The binder covers a patch of bacterial purine nucleoside phosphorylase made of one face of a helix, a neighbouring helical turn that runs into a proline-rich loop, and a short stretch of strand. Much of this surface is small or aliphatic residues, with arginine, asparagine and glutamine side chains along the helix. The binder is a 74-residue minibinder that meets it with two helices.

Target sequence: MPLVKNRILVSACLLGQPVRYDGKAKTLLHPLIQQWQEEGRLVVICPELAGGMPVPRPPAEIGARQDGKDVLLGEARVTDTSGADVTDEFIAGARIALNVAQAQGCRFALLMEGSPSCGSQMIYDGSFSGQKHAGTGVTAALLRQNGIQVFSQNTIEDLRIAVQSAH

Starting binder sequence: DPELDRRLRDAGEFRAFFARNKRKYRRRYEDAVRLGESERAVREARGNKENAEQMFDLFDRVFRELLREWLASQ

Here is the predicted structure of the unmutated complex.
């Protein structure tokens, strides 16, 4: 095992894994990804798969303009376009992602922006209309509550700075 | 050590969850093949079966390592 400390938990879809709800990836093309892979710094996970969800799956949103913090408190639900309540799966995936991050020494996370699990700044608002609001996904919220700094494909430069400053 | 106890408990819970998931998606895959479903449906079911197997294998290993550590601490 490499001796790299301050690892980065990374959403699998950003590394090209076709694990999004629609079976696609959102590969992030950035020189830092290759650099961090070569350093052994990346720890890969898909929280929705970790929560037991299949590919493909109906898209899901956190209801009523709430966010992942509200889900963790038991005050909000996650529902999908088939009408199913998938809250337990999202919470399980978040708990599993945290367990992996802690076991693997992750101080940081690079998560997919906009996702009801991984969104770090913006998520869909529960109307299934394409509208977003400020808020965090379930996994992003749990990681932050446990001292892990969360970034997205939109803030990867801030992550670079944080990683460089952590020594 | 309360932290080790907690981690072992969590790992056991996750392992049990993935054991159920592994059975669920294995059965789904076997049904897709047996019923002659489309190539896409069989491919998707196979991928889901493989994902569930990998998650179970991960937490089976984590659980065994934590259990070993816990037993050594008794």
């Amino acid at each position: 095992m490499p001796l790299v400390k301050n690892r980065i938990l990374v959403s699998a879809c950003l590394l090209g894994q076709p694990v999004r709800y629609d079976g696609k990836a959102k590969t992030l093309l950035h020189p830092l990804i290759q650099q961090w892979q070569e350093e052994g710094r990346l720890v890969v996970i898909c929280p929705e798969l970790a929560g037991g969800m299949p590919v493909p799956r109906p898209p899901a949103e956190i209801g009523a303009r709430q966010d992942g913090k509200d889900v963790l408190l038991g005050e909000a639900r996650v529902t999908d376009t088939s009408g199913a309540d998938v809250t337990d799966e999202f919470i399980a995936g978040a708990r599993i992602a945290l367990n992996v991050a802690q076991a693997q020494g992750c101080r940081f996370a690079l998560l997919m922006e906009g996702s009801p699990s991984c969104g770090s700044q913006m998520i869909y608002d529960g109307s299934f209309s394409g509208q977003k609001h400020a808020g965090t996904g379930v996994t992003a919220a749990l990681l932050r509550q446990n001292g892990i700094q969360v970034f997205s494909q939109n803030t990867i430069e801030d992550l670079r700075i944080a990683v460089q400053s952590a020594h | 050590d309360p932290e080790l106890d907690r981690r072992l408990r969590d790992a056991g819970e996750f392992r049990a969850f993935f054991a159920r998931n592994k059975r669920k998606y294995r059965r789904r895959y076997e049904d897709a093949v047996r019923l002659g479903e489309s190539e896409r449906a069989v491919r998707e079911a196979r991928g889901n079966k493989e994902n569930a197997e990998q998650m179970f294998d991960l937490f089976d290993r984590v659980f065994r390592e934590l259990l070993r550590e816990w037993l050594a601490s008794q």

All the structures and outcomes described here are computed predictions, judged at the interface, and none is a measurement.

At the start, the binder's first helix lays F14 and F18 around target I96, while its D10 and E13 form salt bridges with target R95. Binder F17 and Y25 reach toward the target loop. From the second helix, M55 and F59 add hydrophobic contacts, and E44, N48 and N51 line the target between L49 and P56. Each variant is compared with the parent sequence, meaning the best design up to that point.

## Variant 1: K24R

K24R, in the binder's first helix, is expected to enhance affinity. The lysine has no persistent contact with the target, whereas the arginine just reaches target G52. Glycine leaves its backbone accessible, and a guanidinium group is well suited to backbone carbonyls, although so light a contact is only a tentative explanation. R24 enters the parent sequence.

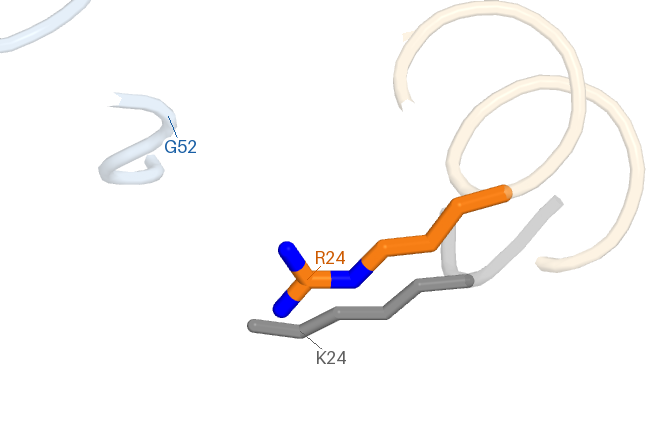
K24R beside target G52, with the old side chain in gray, the new one in orange and the target in blue. Dashes in these pictures mark polar contacts in a single prediction; the discussion ignores those that don't recur across predictions.

## Variant 2: E3N

With E3N, near the start of the first helix, predicted affinity falls sharply. The glutamate only grazes target Q102, yet the asparagine variant cannot be placed reliably on the target. That contact does not explain the size of the loss. An acidic residue here may help stabilize the helix's amino terminus, and the parent sequence keeps E3.

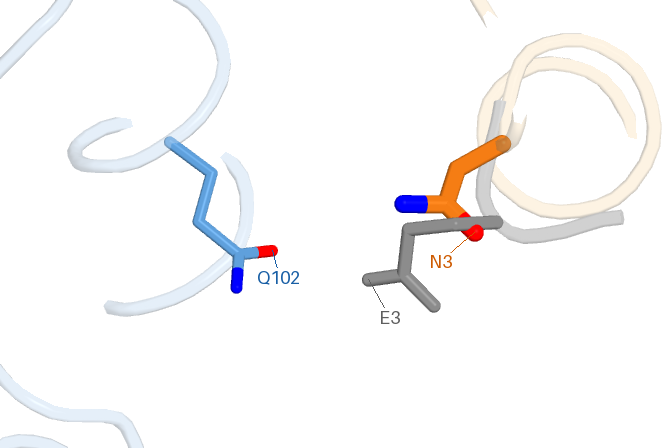
E3N shown with target Q102.

## Variant 3: F14L

The F14L variant is predicted to bind much worse. In the parent sequence, this first-helix ring lies across target R95, I96 and N99, and with leucine no dependable binding mode emerges. Leucine is still hydrophobic, so the site probably needs the breadth or flatness of the ring as well. F14 stays.

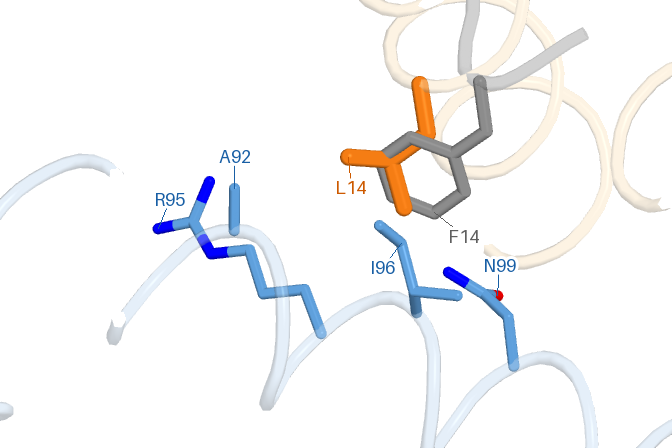
F14L among target A92, R95, I96 and N99.

## Variant 4: N48S

Predicted affinity decreases steeply with N48S, in the second helix. The asparagine rests against target P54 and V55 and hydrogen bonds to the V55 backbone, while the serine variant has no well-defined placement. Serine can hydrogen bond too, but it is probably too short to reproduce the amide's fit to the loop. The edit is dropped.

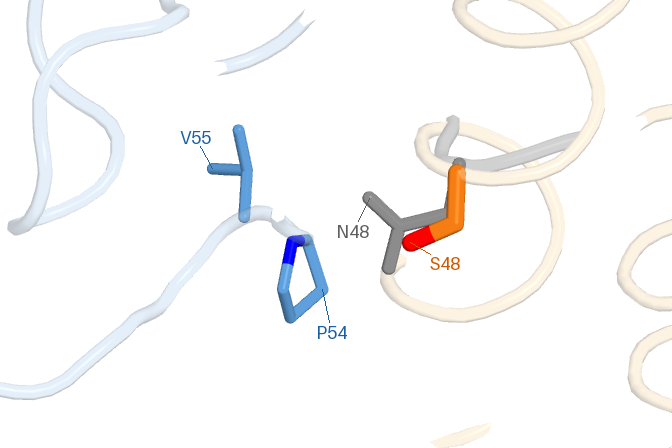
N48S near target P54 and V55, with the variant superimposed on the earlier design's pose.

## Variant 5: L58F

L58F, also in the second helix, comes out far behind in the prediction. The leucine makes only glancing contact with target V100, and phenylalanine leaves the binder's position uncertain. A light contact need not mean there is spare room, and the rigid ring may simply not fit. L58 is retained.

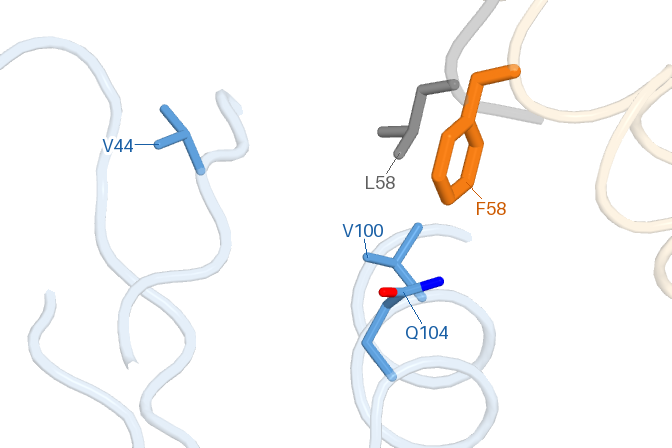
L58F with target V44, V100 and Q104.

## Variant 6: N51I

N51I is expected to reduce affinity greatly. This second-helix asparagine sits against target L49, which might seem a natural partner for isoleucine, but the variant yields no trustworthy model of the complex. Branching close to the backbone may crowd the site, or the amide may have a role the contacts do not reveal. The parent sequence is unchanged.

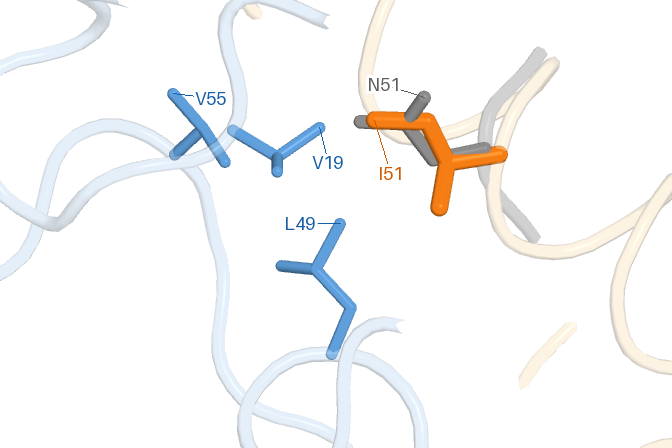
N51I with target V19, L49 and V55.

## Variant 7: N21R

Back in the first helix, N21R is predicted to bind far worse. The asparagine brushes target G52, and with arginine the prediction does not settle on a reliable arrangement. A long, charged side chain may be hard to accommodate at this spot, particularly with binder R24 a helical turn away. N21 remains.

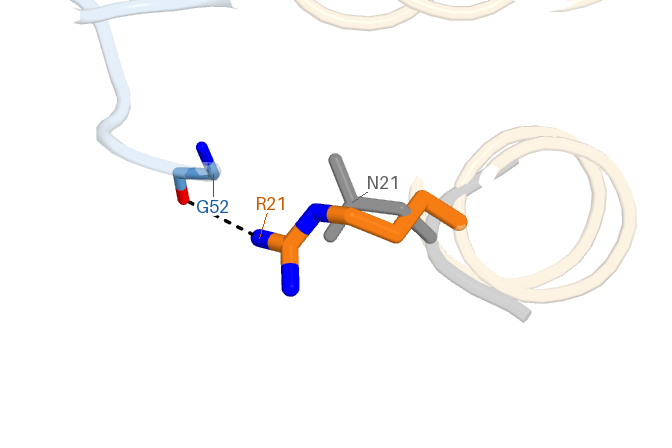
N21R next to target G52.

## Variant 8: Y25F

Predicted affinity rises with Y25F, in the first helix. The tyrosine lies against target P54 and hydrogen bonds to the backbone of target G52. Phenylalanine keeps the proline contact and gives up the bond, and binder F17 also loses its contact with G52.

The ring against the proline therefore seems to be the useful part. A hydroxyl must shed water to enter an interface, and its hydrogen bond may not repay that cost here. F25 is carried forward.

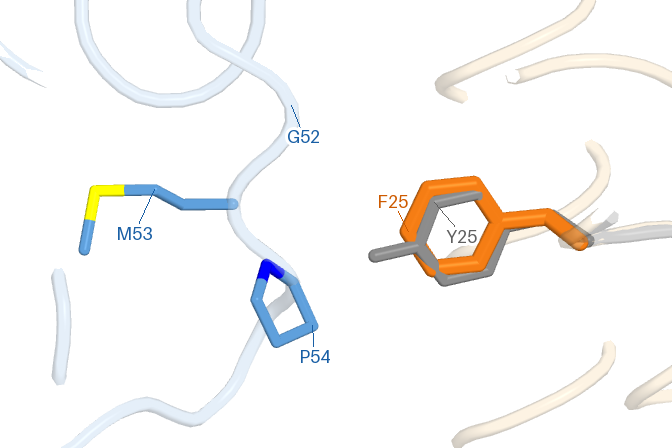
Y25F alongside target G52, M53 and P54.

## Variant 9: N48W

N48W comes out behind in the prediction. The asparagine's hydrogen bond to the target V55 backbone disappears, and the tryptophan keeps contact with target P54 while spreading onto M53, V86 and E89. The binder shifts as well. Its D10 gains a hydrogen bond to target N99 and its F17 meets target D88 and E89, but its R7 lets go of target N99 and Q102, and its F14 leaves N99.

Taken with N48S, this suggests that the site favors asparagine's particular reach and backbone bond over either a smaller or a bulkier residue. The parent sequence keeps N48.

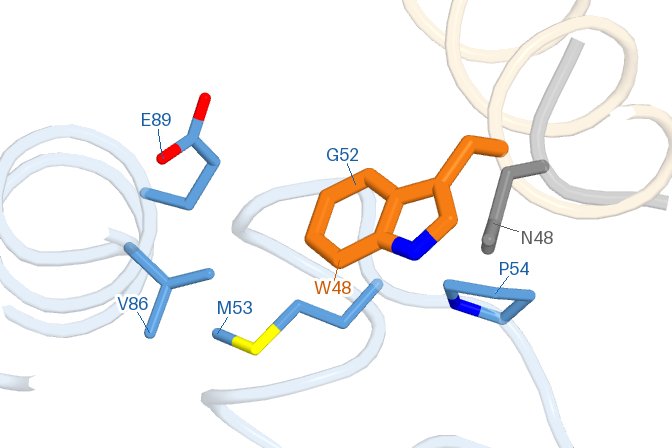
N48W with target G52, M53, P54, V86 and E89, the old binder superimposed on the new pose.

## Variant 10: R7L

With R7L, early in the first helix, predicted affinity increases. Arginine and leucine both lie against target Q102, and both hydrogen bond to target N99 through the binder backbone, which needs no particular side chain. Elsewhere, binder D10 loses its salt bridge with target R95.

These contacts do not account for the gain. Leucine may offer the same packing with less flexibility and no charge to accommodate. L7 joins R24 and F25 in the parent sequence.

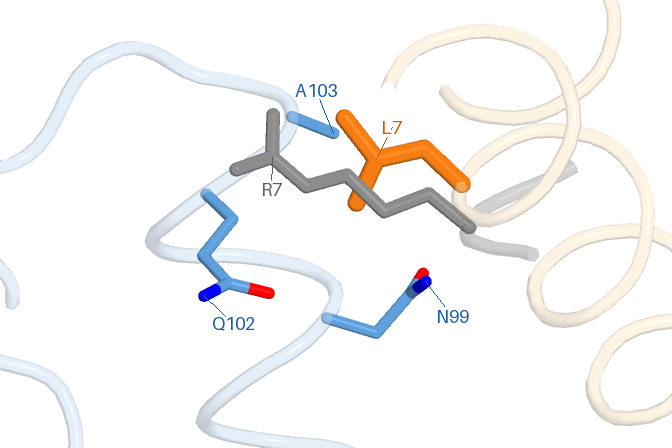
R7L near target N99, Q102 and A103.

## Variant 11: L66V

L66V, late in the second helix, is expected to reduce affinity. Leucine sits against target A103, which valine scarcely reaches. Because alanine offers only a methyl group, the binder probably has to supply the length, and valine is also less favorable in a helix. L66 is kept.

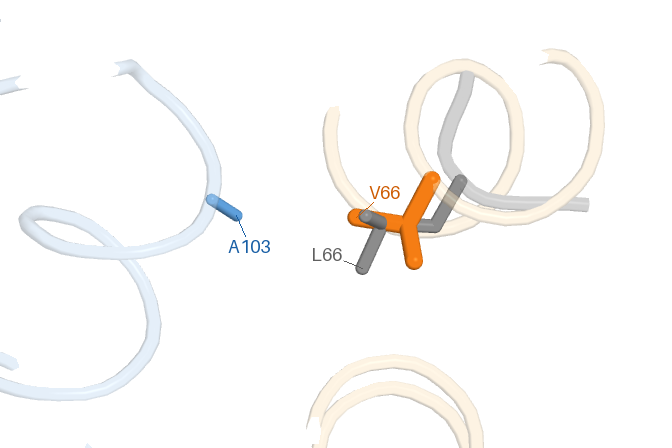
L66V beside target A103.

## Variant 12: N21Q

N21Q leaves predicted affinity essentially unchanged. Glutamine skims target G52 just as asparagine does, and a new contact between binder V62 and target Q104 brings no evident net benefit. Set beside N21R, this suggests that the position tolerates a slightly longer neutral amide, but not arginine's size or charge. The parent sequence retains N21.

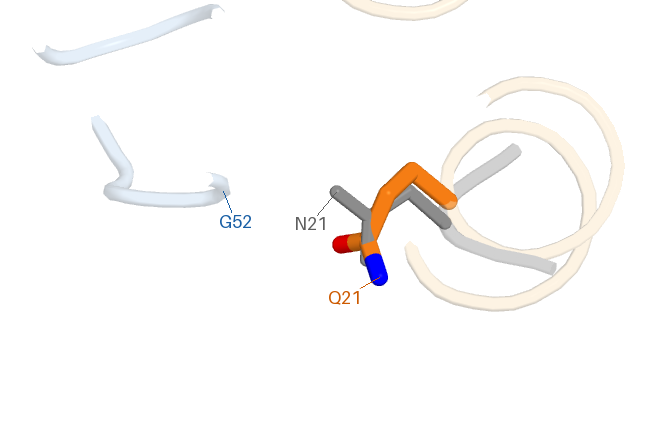
N21Q shown with target G52.

## Variant 13: F14N

Predicted affinity falls with F14N. The ring's packing across target R95, I96 and N99 dwindles to faint contact with I96 and N99. Binder L7 loses its backbone hydrogen bond to target N99, and binder F17 comes away from target G51. New contacts from binder L7 to target A103 and from binder V62 to target Q104 apparently do not compensate.

Both a hydrophobic and a polar replacement have now fallen behind, which points to the ring itself as the important feature. F14 stays in place.

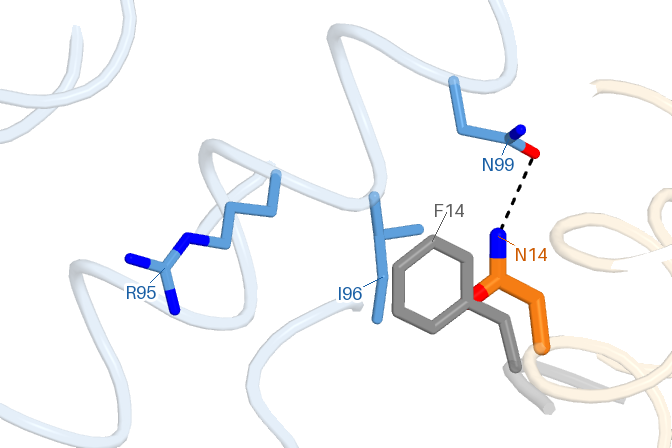
F14N with target R95, I96 and N99.

## Variant 14: F59V

The F59V variant is predicted to bind better. This second-helix phenylalanine lies against target I96 and V100, whereas valine only grazes I96. The gains appear elsewhere: binder D10 recovers its salt bridge with target R95, binder F17 returns to target G52, and binder V62 meets target Q104.

One reading is that the large ring props the surfaces apart, so that trimming it lets other residues settle. V59 goes into the parent sequence.

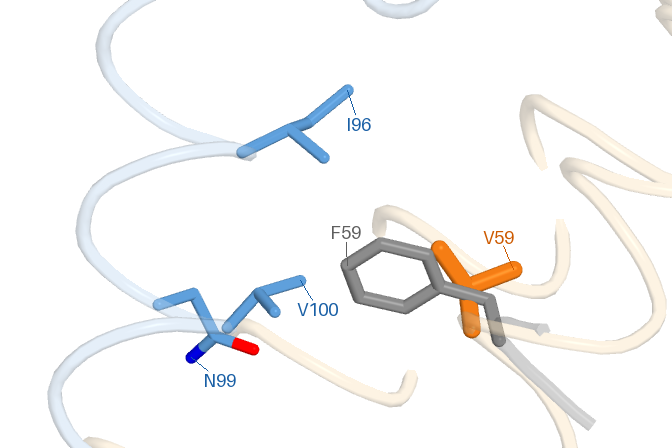
F59V among target I96, N99 and V100.

## Variant 15: F18S

F18S, in the first helix, comes out ahead in the prediction. The ring's packing against target A50 and I96 gives way to a marginal contact between serine and I96. Around it, binder F17 trades target G52 for A92, binder F25 picks up G52, and binder M55 gains target L49. The salt bridge from binder D10 to target R95 is lost again.

As with F59V, removing bulk may let the neighbours fit more closely, though this variant cannot separate serine's small size from its polarity. S18 is carried forward.

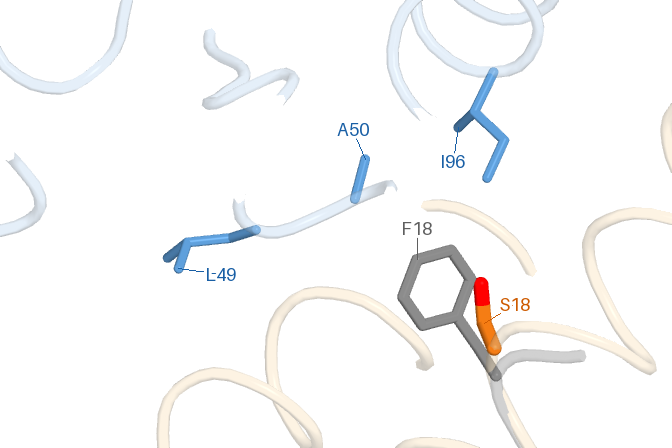
F18S with target L49, A50 and I96.

## The best design

The best design combines R7L, F18S, K24R, Y25F and F59V. It is predicted to bind far better than the starting sequence, and its interface is modelled with confidence.

Final binder sequence: DPELDRLLRDAGEFRAFSARNKRRFRRRYEDAVRLGESERAVREARGNKENAEQMFDLVDRVFRELLREWLASQ

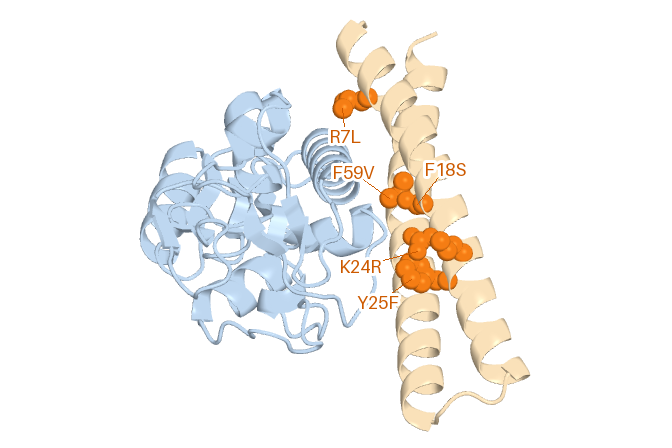
The whole final complex, with the target in pale blue, the binder in pale orange and the side chains that differ from the start as orange spheres.

## What this target wants from a binder

Along the target helix, the predictions favor an aromatic ring at binder position 14, spanning target R95, I96 and N99, with leucines at 7 and 66 reaching target Q102 and A103. In the final model, binder F17 and V62 extend this packing, and binder E13, R6 and E65 make polar contacts with target R95, Q102 and Q104, respectively. These supporting positions were not varied. The salt bridge from binder D10 appears dispensable.

Along the target loop, the predictions favor asparagine at binder position 48 for the backbone of target V55, and phenylalanine at 25 against target P54. They also favor arginine at 24, which hydrogen bonds to the backbone of target G52 in the final model. A neutral amide suits binder position 21, and asparagine is preferred to isoleucine at 51.

Bulk needs care. Serine at binder position 18 and valine at 59, both facing target I96, are predicted to do better than phenylalanine despite making less direct contact, and the predictions weigh heavily against phenylalanine at 58 or arginine at 21. They also disfavor shortening binder F14, N48 or L66, and replacing binder E3 with asparagine, however peripheral that glutamate looks.